# Recognition of a Ricin B Lectin Domain by a Minibinder

The target, a Ricin B lectin domain-containing protein from Polyporaceae: MKTFFAVLATALTAASYVEAAIPNNTPLHINSHLDSGLALTLANNVPTAFLLVDSPGSSTPSDLSLFNLTAGEQYGQIFHDDLCITANGVTPGNALVVDTCSDDPAQLWWMAESRLTIQNADNNCITLCDEALRAVVLLEACNITIADRQEWKTFVAITRPDL

The starting binder, 84 residues long: MYKLGIMALNEPDPEVILNALKLVIRKLPEGDAEELRKLVEVFQKIAAENGNDPEKLAKDPAYIEIKKKLRVFLEMVVEKYENQ

Backbone model:
């Protein structure tokens, strides 16, 4: 009797590991697709601090560029400690801040490996305005003509202790 | 957009303030943009003279004064352009 079971096992293995989704509750650096030297970063670890771009941090607990997604690639919060990325107003051109995580819909974002945008329910996107360290990011309408400034890539961070 | 500048004045890091004010300048009509540039130049000079150190800046009378002038100007900008 010939052994055909190896072909079946190979197909199952390939299907299981081909695509990596963005994980939930895992520390990530979120870097501009346009410039990987620019990562989403808290200006300070306090409520109402601006969200800005800076060099990706060292992956220690004090690294202000580390974020987690509460729901992975589902609509959810993006947070550092107990501070969630929050739209400070629904109008394009408004600031993005961090604020104490709550049930506020202004704290809900959708990001997926297949889309690269970070967008809310109103089709507004986190937008890189200037390619400069410490530049603030803004909420802008998602727009294909500026898509390169609205695309972000996640990288799983291997956390290290603060020494 | 113009409220961004007022919010930014609460930031301890002068570089963050500067970066936010550059965005405001880009949106302003040229006359008001030029006035804001002049204030930002003074702000930037005072910040640099203190090594951009937030603790030294918080106590520097010149830094406190230029932030007050910036706030007054930005409040005028908000009143002028965001009331329809």
């Amino acid at each position: 009797m010939k052994t055909f079971f190896a072909v079946l096992a190979t197909a199952l293995t390939a299907a299981s590991y081909v695509e990596a989704a963005i994980p939930n509750n895992t520390p990530l650096h979120i870097n501009s697709h346009l410039d990987s030297g620019l990562a989403l970063t808290l200006a300070n670890n306090v409520p109402t601090a601006f969200l800005l771009v800076d060099s990706p941090g060292s992956s220690t607990p004090s690294d202000l560029s580390l974020f987690n997604l509460t729901a992975g690639e589902q609509y959810g919060q993006i947070f550092h400690d107990d501070l969630c990325i929050t739209a400070n107003g629904v109008t394009p051109g408004n600031a993005l801040v961090v604020d104490t995580c709550s049930d506020d819909p202004a704290q809900l974002w959708w990001m997926a490996e297949s889309r690269l945008t970070i967008q809310n329910a109103d089709n507004n996107c986190i937008t890189l305005c200037d390619e400069a360290l410490r530049a603030v990011v803004l909420l802008e309408a998602c727009n294909i003509t500026i898509a390169d400034r609205q695309e972000w890539k996640t990288f799983v961070a291997i956390t290290r202790p603060d020494l | 957009m113009y409220k961004l500048g007022i919010m930014a004045l609460n930031e301890p890091d002068p570089e963050v303030i500067l970066n936010a004010l550059k965005l405001v300048i880009r949106k302003l009509p040229e006359g008001d943009a030029e006035e804001l540039r002049k204030l930002v130049e003074v702000f930037q000079k005072i910040a640099a003279e203190n090594g951009n150190d937030p603790e030294k800046l918080a106590k520097d009378p010149a830094y406190i004064e230029i932030k007050k002038k910036l706030r007054v100007f930005l409040e005028m900008v908000v009143e002028k352009y965001e009331n329809q």

The site combined strands and loops of the target. The binder's first helix lay against target F50, N88, A95 and L138, while its second ran past L52, C129, D130, R134, A135 and L138. The binder loop between them reached F50 and R134.

All structures and effects on binding came from computational prediction rather than measurement. Each variant made one change to the parent, the best design at that point.

## The connecting loop and its neighbor

E15N likely disfavored complex formation. Binder E15, early in the second helix, had rested against target R134, and the asparagine variant could not be placed reliably. Asparagine is shorter and neutral, so it may have lost both reach and attraction to the arginine.

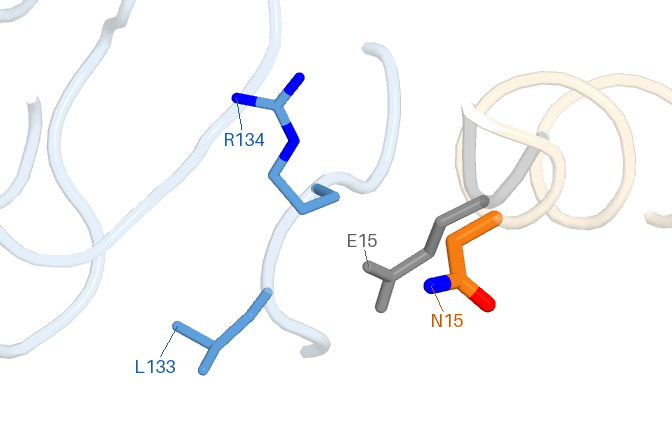
The E15N change beside target L133 and R134, with the old side chain in gray, the new one in orange and target residues in blue. Each close-up shows one of several predicted models, with close polar atoms joined by dashes; the text goes by what most predictions agree on, which may be fewer bonds.

E11K, placed in the parent, seemed highly unfavorable to predicted binding. In the binder's loop, E11 had lain against target F50 and hydrogen-bonded to its backbone. With lysine, the binding mode became uncertain. A longer, positive side chain that cannot accept hydrogen bonds was probably a poor match for this backbone.

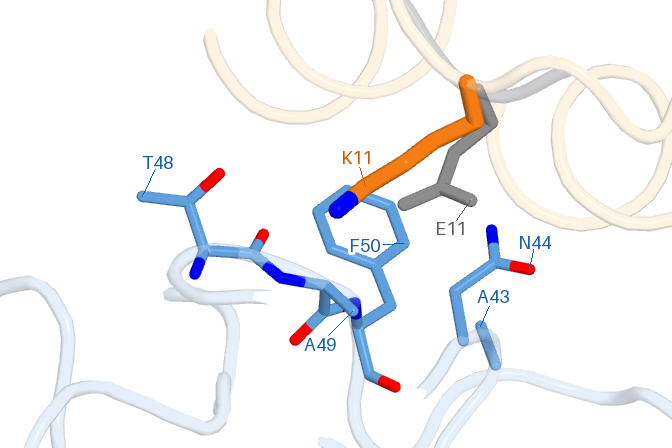
E11K laid onto the earlier design's pose, with target A43, N44, T48, A49 and F50.

## The helix faces

When L4F was introduced, predicted binding improved. Leucine in the binder's first helix had touched target F50, A95 and L138, and phenylalanine settled against A95 and L138. Its broad ring may have covered this nonpolar patch more fully. The variant became the parent.

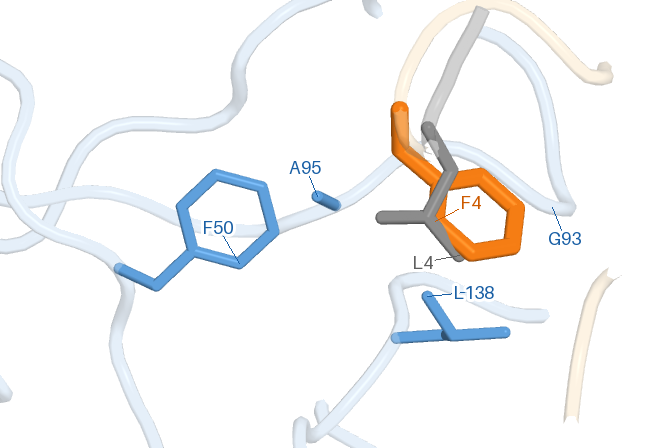
L4F with target F50, G93, A95 and L138.

The K27E mutation severely compromised predicted affinity. In this parent, K27 of the second helix formed a salt bridge with target E140. Glutamate would bring like charges together, a plausible reason why no dependable complex emerged.

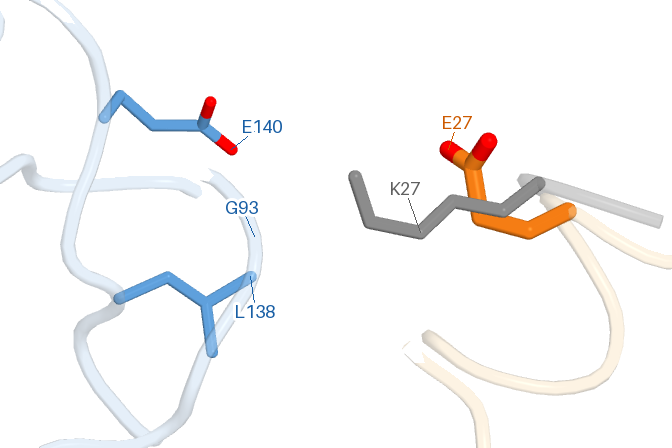
K27E with target G93, L138 and E140.

V16L likely disfavored complex formation to a large degree. Binder V16, in the second helix, had nestled against target L52, whereas the leucine variant found no well-defined position. Both residues are nonpolar, which suggested that leucine's extra length or different branching did not fit.

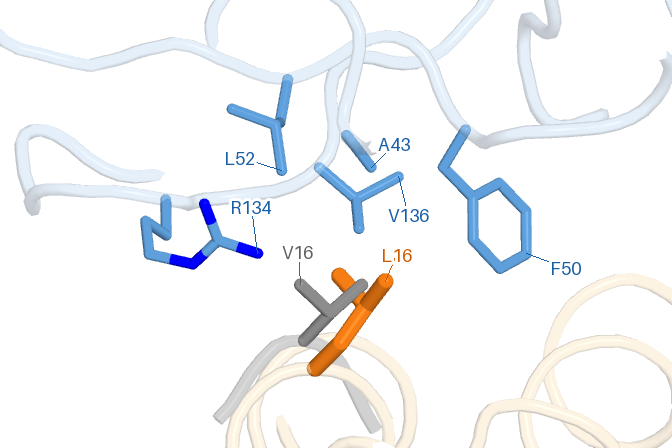
V16L with target A43, F50, L52, R134 and V136.

A20R also appeared very unfavorable in the prediction. One helical turn further along, binder A20 had only grazed target V136. Arginine left the docking unresolved, perhaps because a long, charged group had no room beside this nonpolar residue. A faint contact evidently need not mean free space.

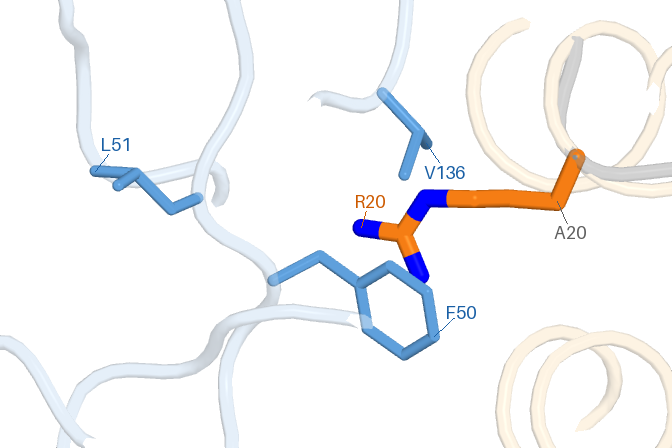
A20R laid onto the earlier design's pose, with target F50, L51 and V136.

## The loop near N44 and the charge at E140

With P12E in the parent, modelled binding improved. Proline and glutamate at this binder loop position each merely brushed target N44, and neighboring E11 lost a hydrogen bond to N44. These contacts did not explain the gain, although removing proline may have let the loop relax. P12E was carried forward alongside L4F.

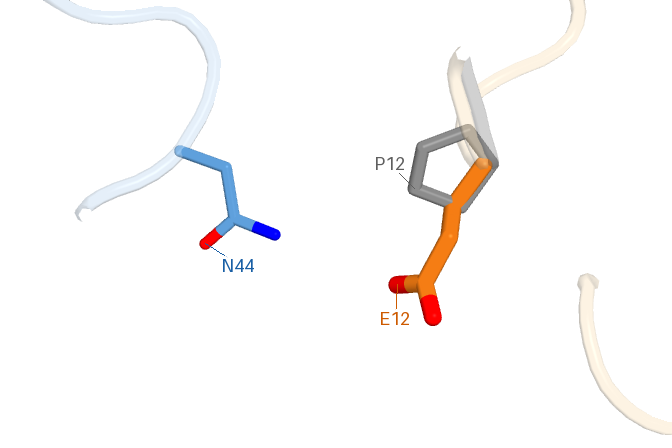
P12E beside target N44.

The K27N mutation sharply reduced expected affinity. The salt bridge to target E140 disappeared, and asparagine made no lasting contact in its place. Because this residue is neutral, repulsion alone could not account for the sensitivity of position 27; the lysine itself appeared to contribute.

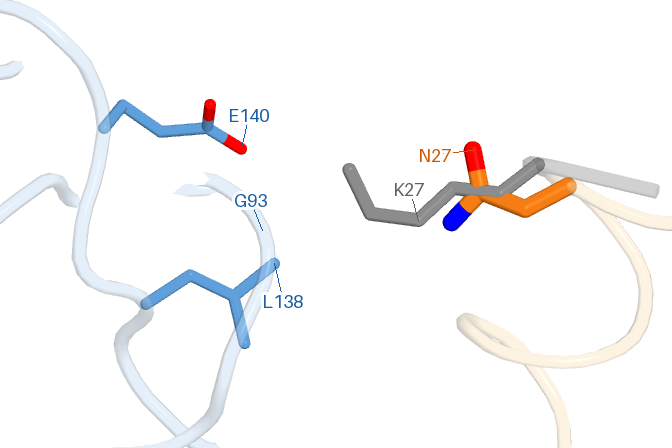
K27N with target G93, L138 and E140.

## The backbone around F50

E11D likely disfavored complex formation strongly. Aspartate gave up both the hydrogen bond and the packing with target F50, and only skimmed A43. Binder L23 also lost contact with target V136. With the charge unchanged, the missing methylene group pointed to reach as a requirement.

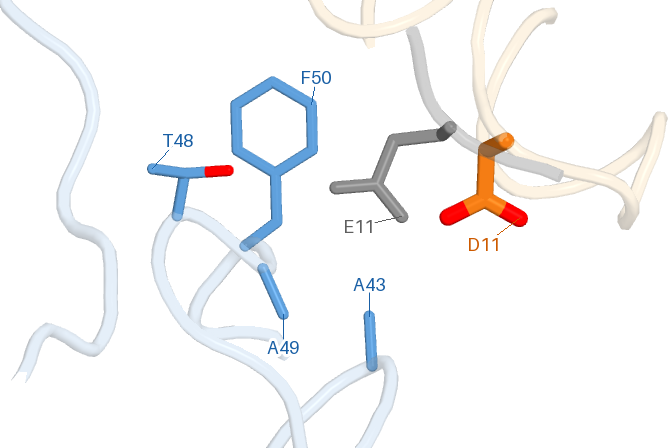
E11D with target A43, T48, A49 and F50.

E11Q seemed favorable to predicted binding. Glutamine kept the hydrogen bond to the target's F50 backbone, added one to the T48 backbone, and lay against both A49 and F50. Elsewhere, binder V16 gained contact with F50 as binder F4 lost it. Glutamine matches glutamate in length, but its amide can donate as well as accept hydrogen bonds, which probably suited this stretch of backbone. The new parent carried L4F, P12E and E11Q.

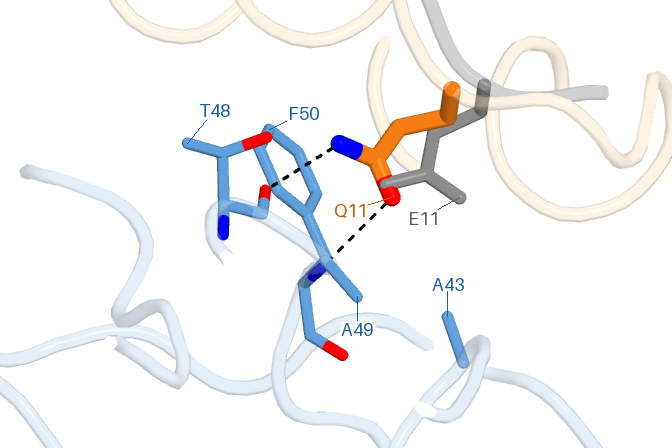
E11Q with target A43, T48, A49 and F50.

## The first helix against the nonpolar patch

When F4V was introduced, computed binding weakened. Valine touched target F50 and A95 but no longer reached L138. Binder V16 also lost contact with target A43, and the salt bridge from binder K27 to target E140 opened. The smaller residue may therefore have altered the seating of both helices.

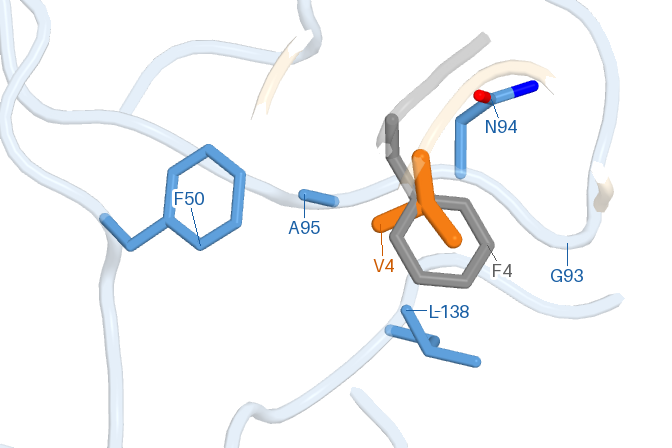
F4V with target F50, G93, N94, A95 and L138.

The A8L mutation greatly compromised predicted affinity. Binder A8, in the first helix, had sat directly against target F50, and with leucine the complex had no trustworthy arrangement. Alanine's small methyl group probably allowed a close approach that leucine obstructed.

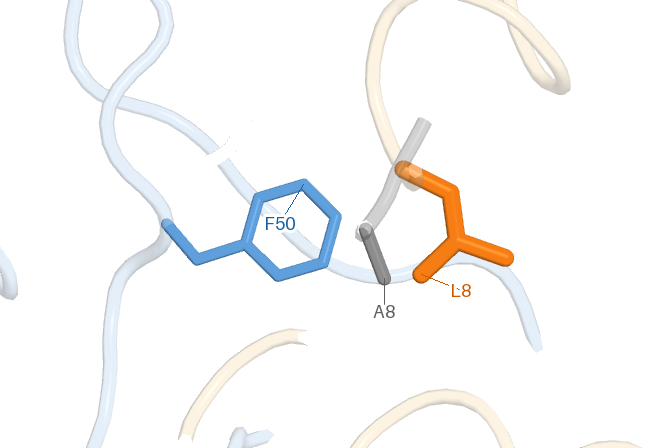
A8L beside target F50.

F4H likely disfavored complex formation. Histidine retained the contacts with target A95 and L138 and even added a hydrogen bond to the G93 backbone. That bond may not have repaid the cost of removing water from a polar ring. Taken with leucine and valine, the result suggested that position 4 needed both bulk and nonpolar character.

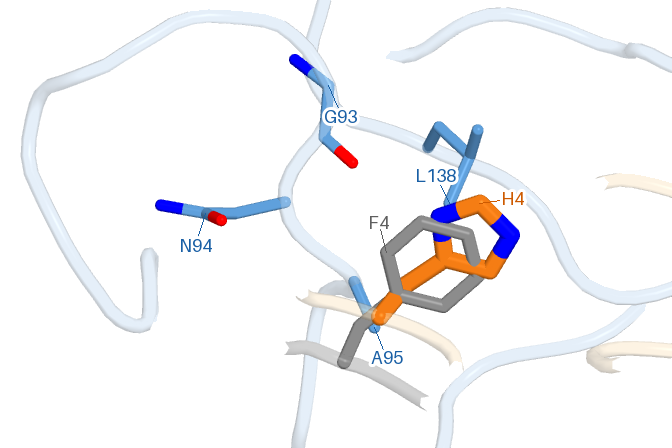
F4H with target G93, N94, A95 and L138.

## The surface around L138 and E140

In the prediction, K27L appeared highly unfavorable to binding. Leucine could not replace the salt bridge to target E140 and found no stable partner, even with nonpolar L138 nearby.

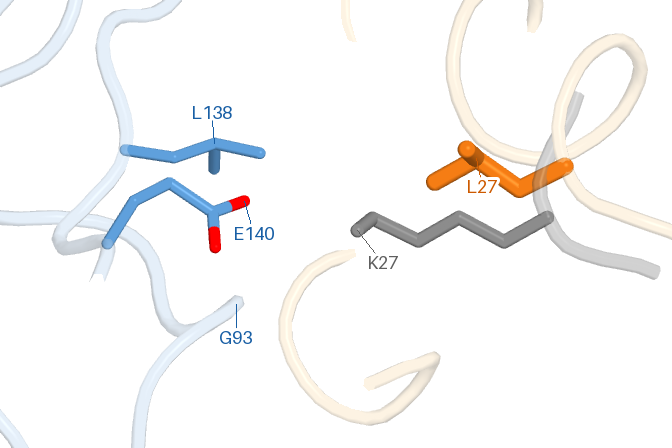
K27L with target G93, L138 and E140.

When K27Y was introduced, predicted binding was much weakened. Tyrosine did reach target L138, but that packing apparently could not compensate for the lost ion pair. Acidic, polar, aliphatic and aromatic replacements had all fared badly, consistent with a need for positive charge opposite E140.

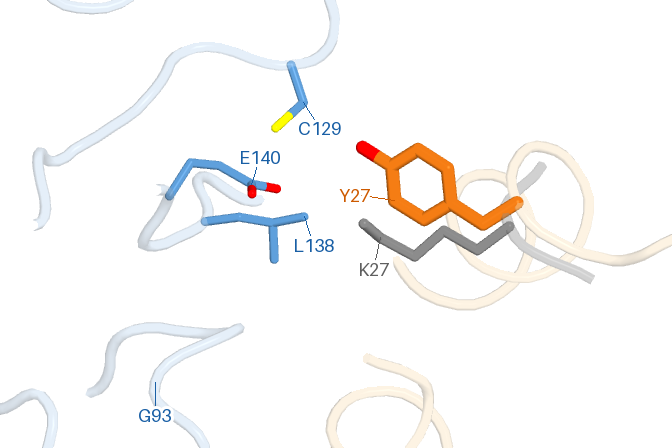
K27Y with target G93, C129, L138 and E140.

## The binder's amino terminus

The M1S mutation left expected affinity essentially unchanged. Methionine had made only glancing contact with the target loop at P92, G93 and N94, and serine did likewise while also brushing T91. The terminal side chain seemed to contribute little, and the parent kept M1.

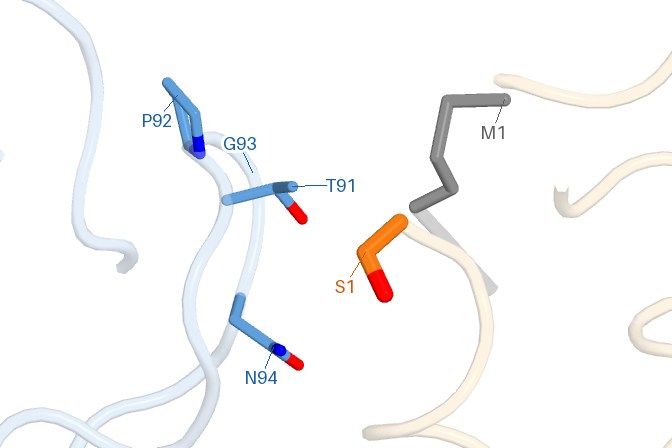
M1S with target T91, P92, G93 and N94.

## The complex and its preferences

The best design combined L4F, E11Q and P12E. It was predicted to bind far better than the starting design, with a confidently modelled interface in which binder E12 now hydrogen-bonded to target N44.

Its sequence was: MYKFGIMALNQEDPEVILNALKLVIRKLPEGDAEELRKLVEVFQKIAAENGNDPEKLAKDPAYIEIKKKLRVFLEMVVEKYENQ

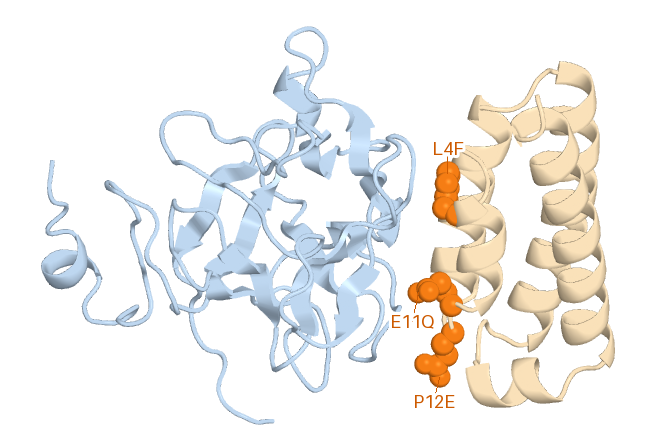
The whole final complex, with the target in pale blue, the binder in pale orange and side chains differing from the start as orange spheres.

The predictions favored a large nonpolar ring at binder position 4, over target A95 and L138, and glutamine at 11, along the T48 and F50 backbone. They preferred glutamate to proline at 12 and to asparagine at 15, and they strongly favored lysine at 27, opposite E140. Compact A8, V16 and A20 suited the close approach to the target.

Other binder residues supported the modelled interface but were never varied. D13 and R26 formed salt bridges with target R134 and D130, and N19 hydrogen-bonded to the R134 backbone. M7 rested on target F50 and N88, and L23 on C129 and L138.

The predictions argued against added bulk at binder positions 8, 16 and 20, a smaller or polar residue at 4, a shortened or positive side chain at 11, and removal of the positive charge at 27.